# Side-chain recognition between a nanobody and a heavy-metal-associated domain

The target was a heavy-metal-associated domain-containing protein from Lacibacter.

Target sequence: MIELFKTNVDDVSAKEYLIRLLEQFFPDCRITIDMHDCDKVLRLEGLNVQPETVKQLVREKGFHCNELH

Starting nanobody, numbered sequentially along the chain: QVQLVESGGGVVQTGDSLMLSCTVSGHTFDILAAGWFRQTPRKQREFVAAIGPLGNPKIYGNSVKGRFTVSRDNAKNMVYLRMNSLKPEDTAVYFCAVTDEPRGPVRDPSSYDYWGQGTQVTVSS

Predicted starting complex, target first:
């Protein structure tokens, strides 16, 4: 299963922190943020990805996060 | 001097419910993850439950899923574990733990910086 999200993540430190945060709760997922993409796409690949939880964690840190379809 | 104090332990019978509380004080950080672990004399410390900063996600060990519920009240700096349908194998010392940084998976005890002293739960047949 692959889940994709549009974000506004705008620096490498924020990217690194968010990946570590998401790995804490989704340790079996491959998690990336494409900083070169205009949508700053966050990608989680794995089992049992919970999109509402991903959005909540990212938004709590002050970033936009919406599912891409 | 961060202190975590568990309460609510005791002796109950099979099938009973119990609520554990964990009070966190003396911290100067926002609590990121909070978790519950348990220890018996013959086994390594077992992951019970964990909860994210705004009450989600809630993550459970396989042996307690469906019976236990973790929650938190950030205004009171409290973490809770509601235990329903208790069994003798739930007998253990229960510990709460918290971290201020994402150090590793929430199921791993090494991911947590601060620990309580534990509260005994004993479930009789």
């Amino acid at each position: 299963m692959i889940e994709l999200f549009k974000t506004n993540v705008d620096d490498v430190s924020a990217k690194e922190y968010l990946i570590r945060l998401l790995e804490q709760f989704f340790p079996d997922c491959r998690i990336t943020i494409d900083m070169h993409d205009c949508d700053k796409v966050l990608r989680l690949e794995g089992l049992n990805v919970q999109p509402e939880t991903v959005k909540q964690l990212v938004r709590e840190k002050g970033f936009h996060c919406n599912e891409l379809h | 001097q961060v202190q975590l104090v568990e309460s609510g332990g005791g002796v109950v019978q099979t099938g009973d419910s119990l609520m554990l509380s964990c009070t966190v004080s003396g911290h100067t950080f926002d609590i990121l993850a909070a978790g519950w672990f348990r220890q018996t004399p013959r086994k390594q410390r077992e992951f019970v439950a964990a909860i994210g900063p705004l009450g989600n996600p809630k993550i459970y060990g396989n042996s307690v899923k469906g019976r236990f519920t973790v929650s938190r009240d950030n205004a009171k700096n409290m973490v809770y574990l509601r235990m329903n349908s208790l069994k003798p194998e739930d007998t253990a010392v229960y510990f709460c733990a918290v971290t201020d940084e994402p150090r590793g998976p929430v199921r791993d005890p090494s991911s947590y910086d601060y620990w309580g002293q534990g509260t005994q739960v004993t479930v009789s047949s």

All structures and binding effects described here were computed estimates, and only experiments could confirm them.

## The loops around target Q24 and F25

The first trial, G104→H in the binder's CDR3, made a much poorer predicted binder than the starting design, which served as the initial reference. The glycine backbone had formed a hydrogen bond with target Q24, whereas the histidine variant could not be placed reliably on the target. Glycine takes little space and allows unusual backbone angles, and the loop may have needed either property.

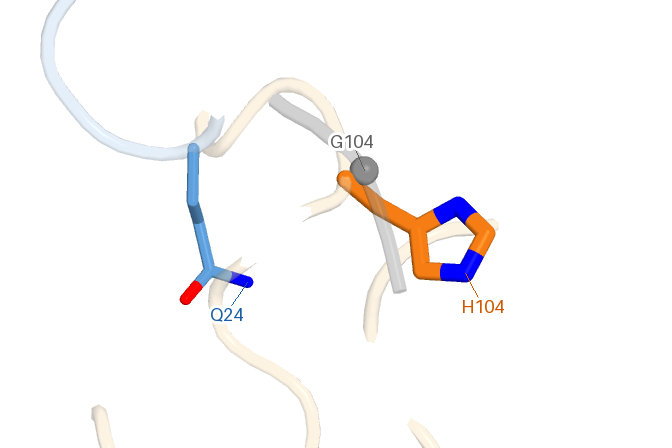
G104→H overlaid on the earlier design's pose near target Q24, with the old side chain in gray, the new one in orange and target residues in blue. Each close-up shows one of several predicted models, with close polar atoms joined by dashes; the discussion ignores those that don't recur across predictions.

With P53→S in CDR2, predicted binding was essentially unchanged. Proline had rested against target F25 and L57, while serine made a hydrogen bond to target E60. The polar contact may have roughly offset the lost nonpolar packing, and the reference kept its proline.

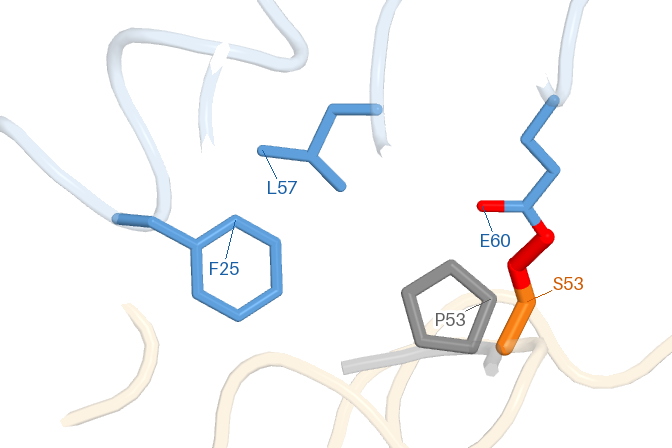
P53→S with target F25, L57 and E60.

L32→D in CDR1 was predicted to improve binding. Leucine had only grazed target Y17 and L21, but aspartate formed a hydrogen bond with target Q24, whose amide is a natural donor for a carboxylate. Elsewhere, binder E101 gained a salt bridge to target R20, and binder N56 settled against target Q56. Binder P53 lost contact with target L57, and binder G104 lost its hydrogen bond to Q24. The benefit may therefore have come from both the new bond and the wider adjustment. This variant became the reference.

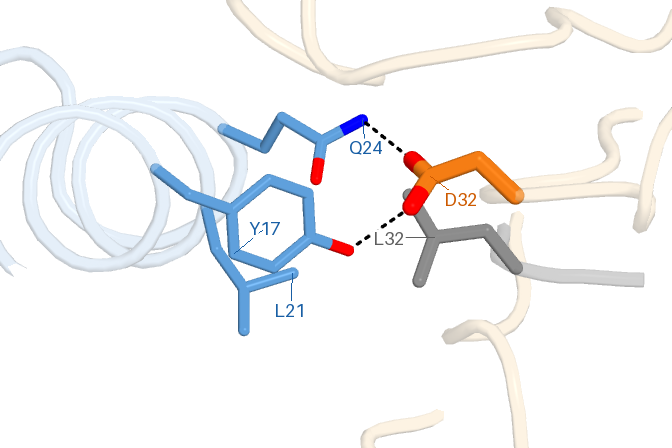
L32→D with target Y17, L21 and Q24.

The CDR2 substitution N56→D reduced predicted binding. Asparagine had packed against target Q56, and aspartate kept that contact while adding a hydrogen bond to it, so the contacts alone did not explain the loss. One possibility was that the new negative charge sat unfavorably near target E60. N56 was retained.

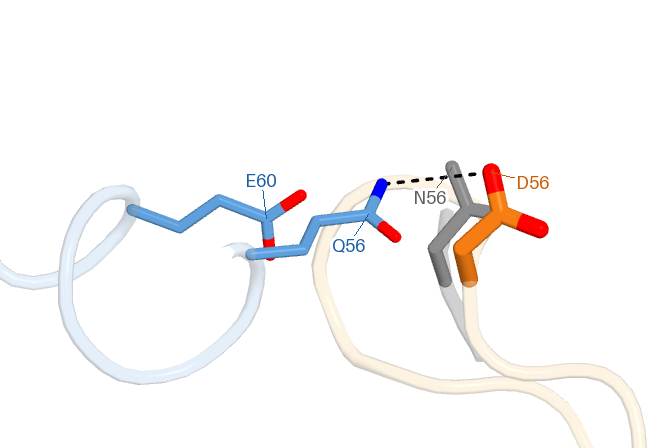
N56→D with target Q56 and E60.

V106→H in CDR3 left the nanobody far less likely to bind, by the model. Valine had packed against target Q24 and F25, and its backbone had formed a hydrogen bond with the backbone of Q24. With histidine, no dependable arrangement of the complex emerged. A larger, polar ring probably fitted poorly where the two main chains came so close.

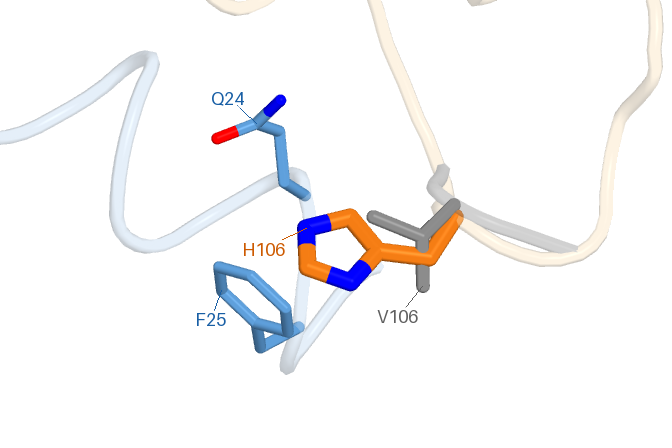
V106→H overlaid on the earlier design's pose, with target Q24 and F25.

V106→I was also predicted to impair binding severely. Isoleucine preserved the backbone hydrogen bond and the packing against target Q24 and F25, but binder D32 lost its hydrogen bond to Q24. Even one extra carbon may have been enough to disturb the fit around that glutamine. Together, these substitutions suggested a tight size limit at position 106, and valine stayed.

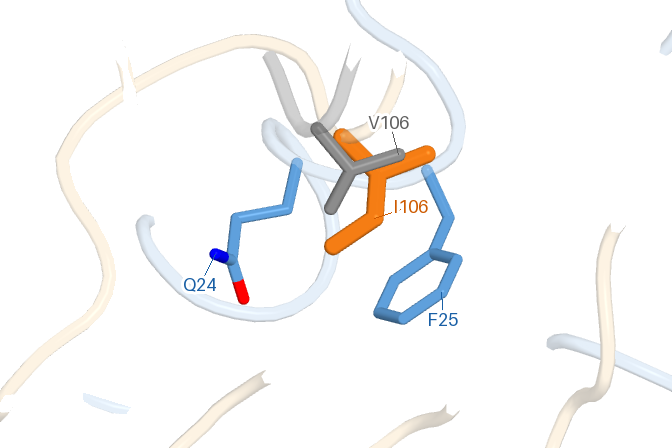
V106→I with target Q24 and F25.

## The periphery of the interface

L54→R in CDR2 produced a better predicted binder. Leucine had lain against target E60, and arginine did the same, so the contacts gave no clear reason for the gain. Arginine can pack through its long stem while bringing a positive charge near an acidic residue. That complementarity was a plausible explanation, although no salt bridge was seen. The design carrying D32 and R54 became the reference.

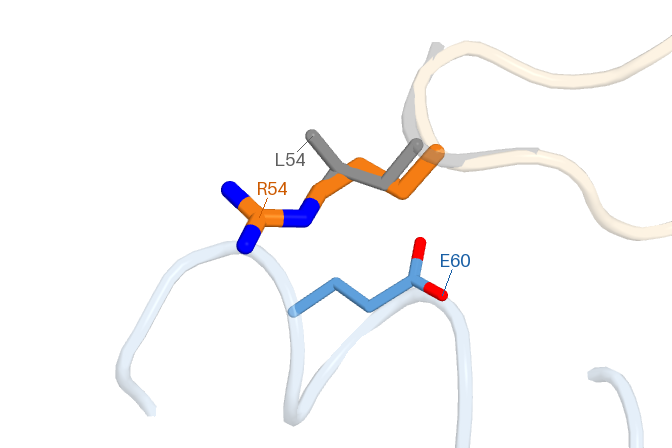
L54→R with target E60.

D100→L in CDR3 made no appreciable difference to predicted binding. Neither aspartate nor leucine touched the target consistently, which probably explained why exchanging a charge for a nonpolar group mattered so little. The substitution was not carried forward.

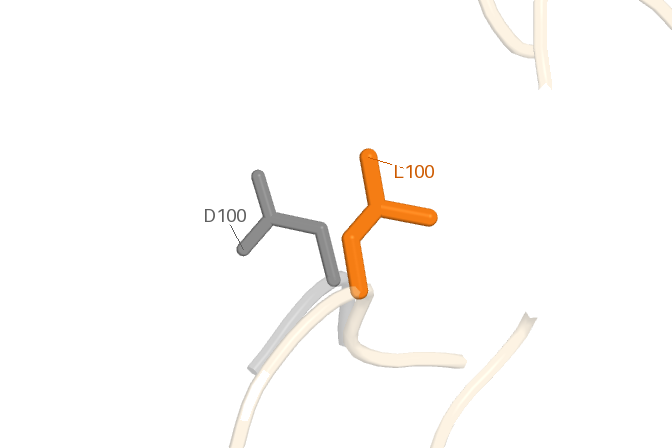
D100→L, with no target residue close enough to be drawn.

## CDR3 along the target helix from Y17 to F25

Predicted binding was sharply reduced by G104→E. In the current reference, the glycine only brushed target Q24, yet replacing it with glutamate left the model without a convincing complex. This suggested that glycine's value lay in its size or backbone freedom more than in its direct contact.

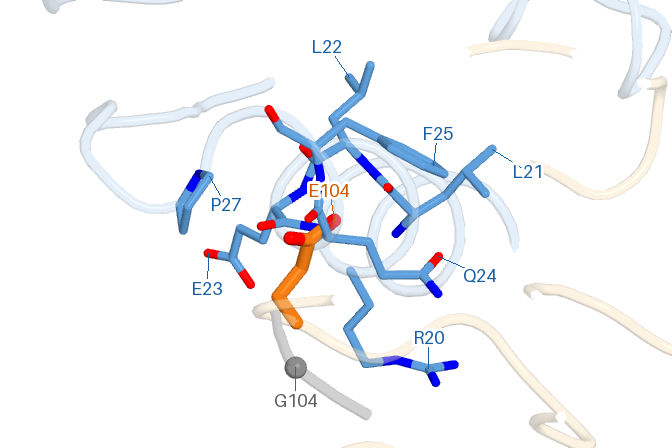
G104→E overlaid on the earlier design's pose, with nearby target residues including R20, E23, Q24 and F25.

The oppositely charged G104→R likewise gave a much poorer predicted binder. Glycine's light contact with target Q24 gave way to an uncertain placement of the whole nanobody. Since acidic and basic side chains fared alike, the sign of the charge was unlikely to be the cause.

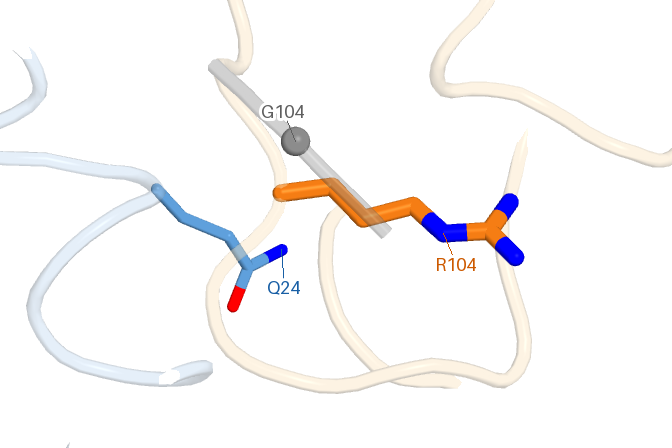
G104→R overlaid on the earlier design's pose, with target Q24.

P102→D, in the same loop, was predicted to impair binding greatly. The proline ring had nestled against target Y17, R20, L21 and Q24, and its backbone had formed a hydrogen bond with R20. The aspartate variant had no well-defined bound position. Although a carboxylate might seem a good partner for R20, it probably could not replace the ring's compact packing or its restraint on the loop.

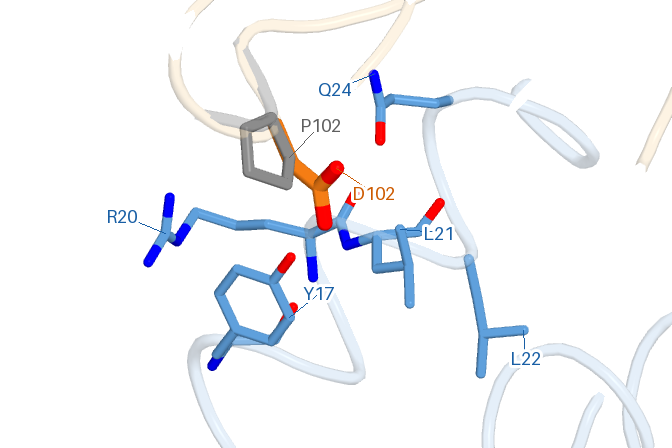
P102→D overlaid on the earlier design's pose, with target Y17, R20, L21 and Q24.

With G104→P, the nanobody was much less likely to bind, by the model. Where glycine had skimmed target Q24, proline yielded no trustworthy contacts. Proline adds bulk, restricts the backbone and removes its amide hydrogen, and any of these changes could have distorted the loop. G104 remained in the reference.

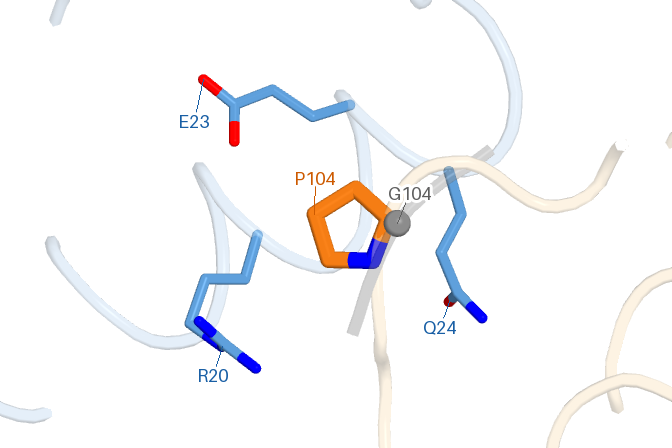
G104→P with target R20, E23 and Q24.

G104→T also caused a large reduction in predicted binding. Threonine is modest in size and uncharged, but it too replaced glycine's marginal contact with target Q24 with an unresolved binding mode. The shared result for histidine, glutamate, arginine, proline and threonine pointed to a need for minimal bulk or for a backbone shape that glycine adopts readily.

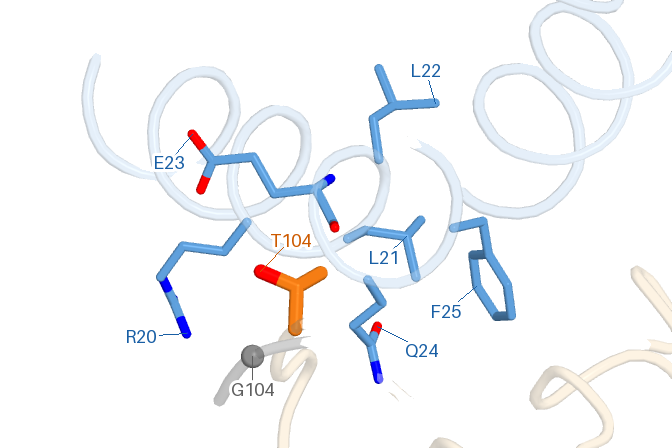
G104→T overlaid on the earlier design's pose, with nearby target residues including R20, L21, Q24 and F25.

## CDR1 and CDR2 beside target F25

G52→Q in CDR2 made a far poorer predicted binder. This glycine had been just within reach of target F25, and the glutamine variant could not be positioned with confidence. A side chain here may have crowded the approach to F25 or changed the course of CDR2.

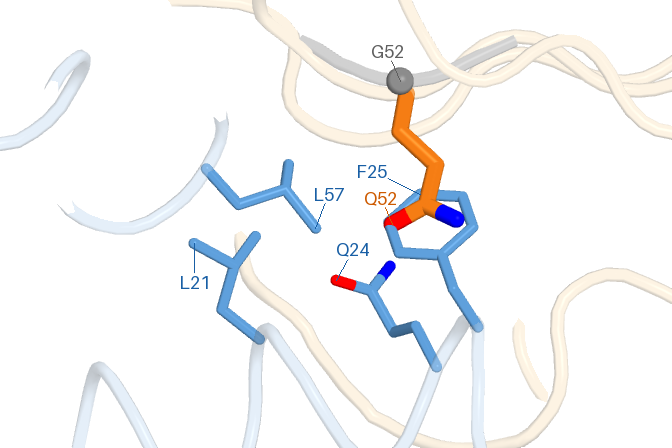
G52→Q overlaid on the earlier design's pose, with target L21, Q24, F25 and L57.

Predicted binding was heavily reduced by D32→V in CDR1. In the current reference, aspartate formed hydrogen bonds with both target Y17 and Q24, whereas valine made only glancing contact with those residues and F25. Binder P53 shifted from target L21 to L57, and binder I59 lost its packing on F25. Binder G104 regained its backbone hydrogen bond to Q24, but this evidently did not compensate. Aspartate had now outperformed both leucine and valine, suggesting that the site favored a hydrogen-bond acceptor, and it was kept.

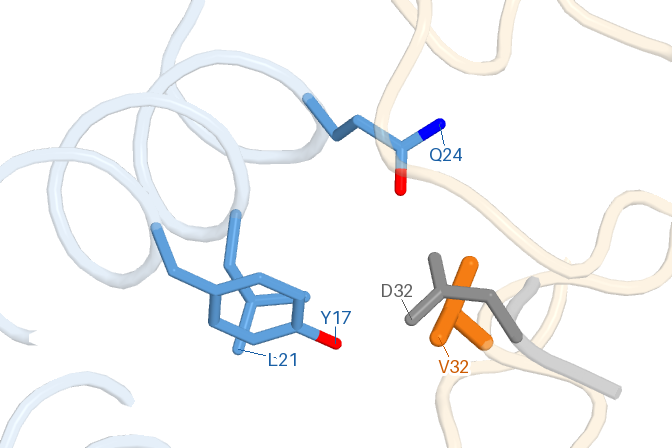
D32→V with target Y17, L21 and Q24.

The CDR2 substitution P57→F was predicted to impair binding markedly. Proline had fitted against target F25, T53 and L57, but phenylalanine gave no reliable model of the complex. Although the patch was largely nonpolar, the aromatic ring may have been too big for it, or the loop may have relied on proline's rigidity.

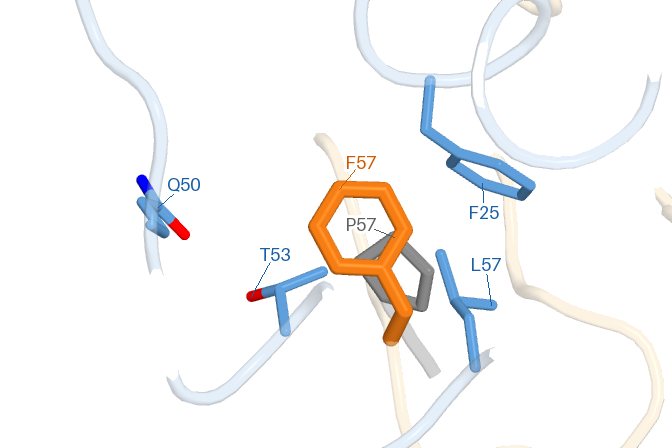
P57→F with target F25, Q50, T53 and L57.

## Outer and inner positions of CDR3 and CDR2

After D108→N in CDR3, predicted binding remained about the same. Neither residue made a persistent contact with the target, so the negative charge here appeared to contribute little to recognition. The reference kept D108.

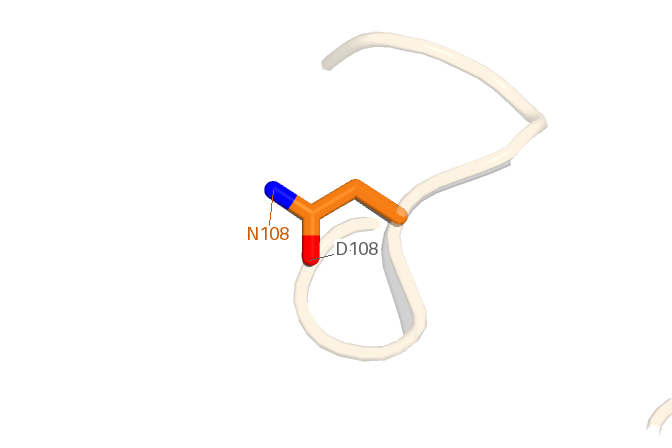
D108→N, with no target residue near enough to be shown.

G52→S in CDR2 left the design far less likely to bind, by the model. Serine packed against target F25, which glycine had scarcely reached, and formed a hydrogen bond with target E60. Binder R54, G55 and N56 also gained backbone hydrogen bonds to E60, but binder D32 lost its bond to target Q24. As with glutamine, adding a side chain may have displaced CDR2, here at a cost to the fit elsewhere. New hydrogen bonds were no guarantee of a better design, and G52 stayed.

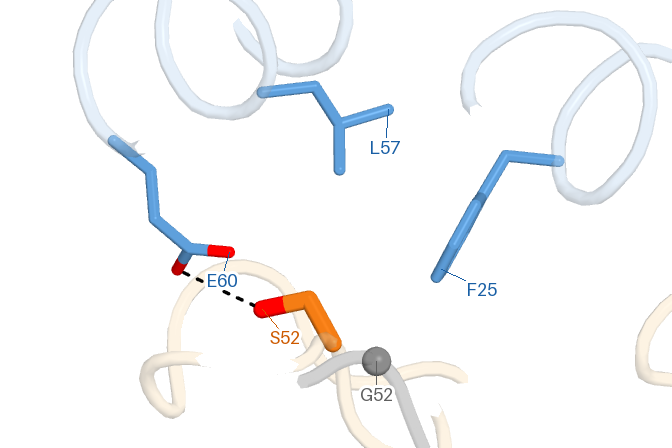
G52→S with target F25, L57 and E60.

P102→W in CDR3 resulted in a much poorer predicted binder. Proline's packing against target Y17, R20, L21 and Q24 and its backbone hydrogen bond to R20 were replaced by no credible binding arrangement. Small, charged aspartate and large, aromatic tryptophan had fared alike, which suggested that proline's particular shape and backbone constraint mattered.

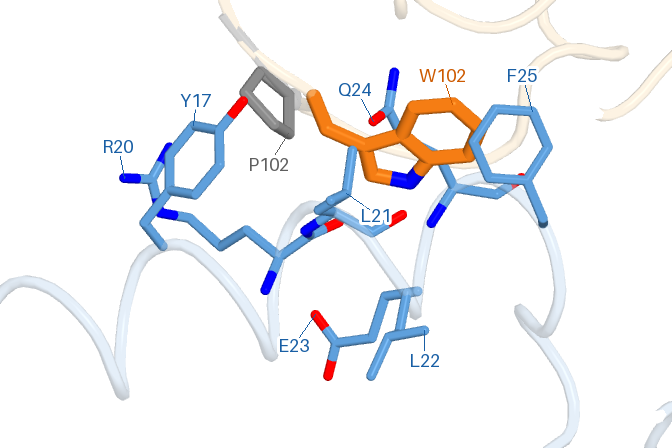
P102→W overlaid on the earlier design's pose, with nearby target residues including Y17, R20, L21 and Q24.

## What the target favored

The best design overall carried L32→D and L54→R. It was a far better predicted binder than the starting nanobody, although its interface was modelled with only moderate confidence.

Final sequence: QVQLVESGGGVVQTGDSLMLSCTVSGHTFDIDAAGWFRQTPRKQREFVAAIGPRGNPKIYGNSVKGRFTVSRDNAKNMVYLRMNSLKPEDTAVYFCAVTDEPRGPVRDPSSYDYWGQGTQVTVSS

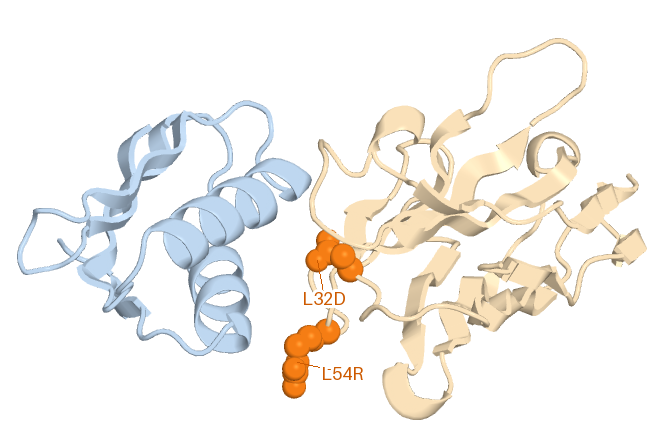
The whole final complex, with the target in pale blue, the binder in pale orange and the side chains that differ from the start as orange spheres.

The predictions favored compact nonpolar residues at the center of the interface: binder P102 against target Y17, R20, L21 and Q24, binder V106 against target Q24 and F25, and binder P57 against target F25, T53 and L57. Binder I59 on target F25 and binder P105 on target P27 added packing, but neither was varied.

Among polar contacts, the predictions favored aspartate at binder position 32, accepting hydrogen bonds from target Y17 and Q24. Every variant that was seen to lose the bond to Q24 was a much poorer predicted binder. Near target Q56 and E60, arginine was preferred to leucine at binder position 54, and asparagine to aspartate at 56. Binder E101 supplied a salt bridge to target R20, though its contribution was not tested separately. Binder positions 53, 100 and 108 each tolerated the one substitution tried.

The predictions argued against replacing binder G52 or G104, however slight their contacts, and against giving up P57 or P102, enlarging V106, or placing a nonpolar side chain at position 32.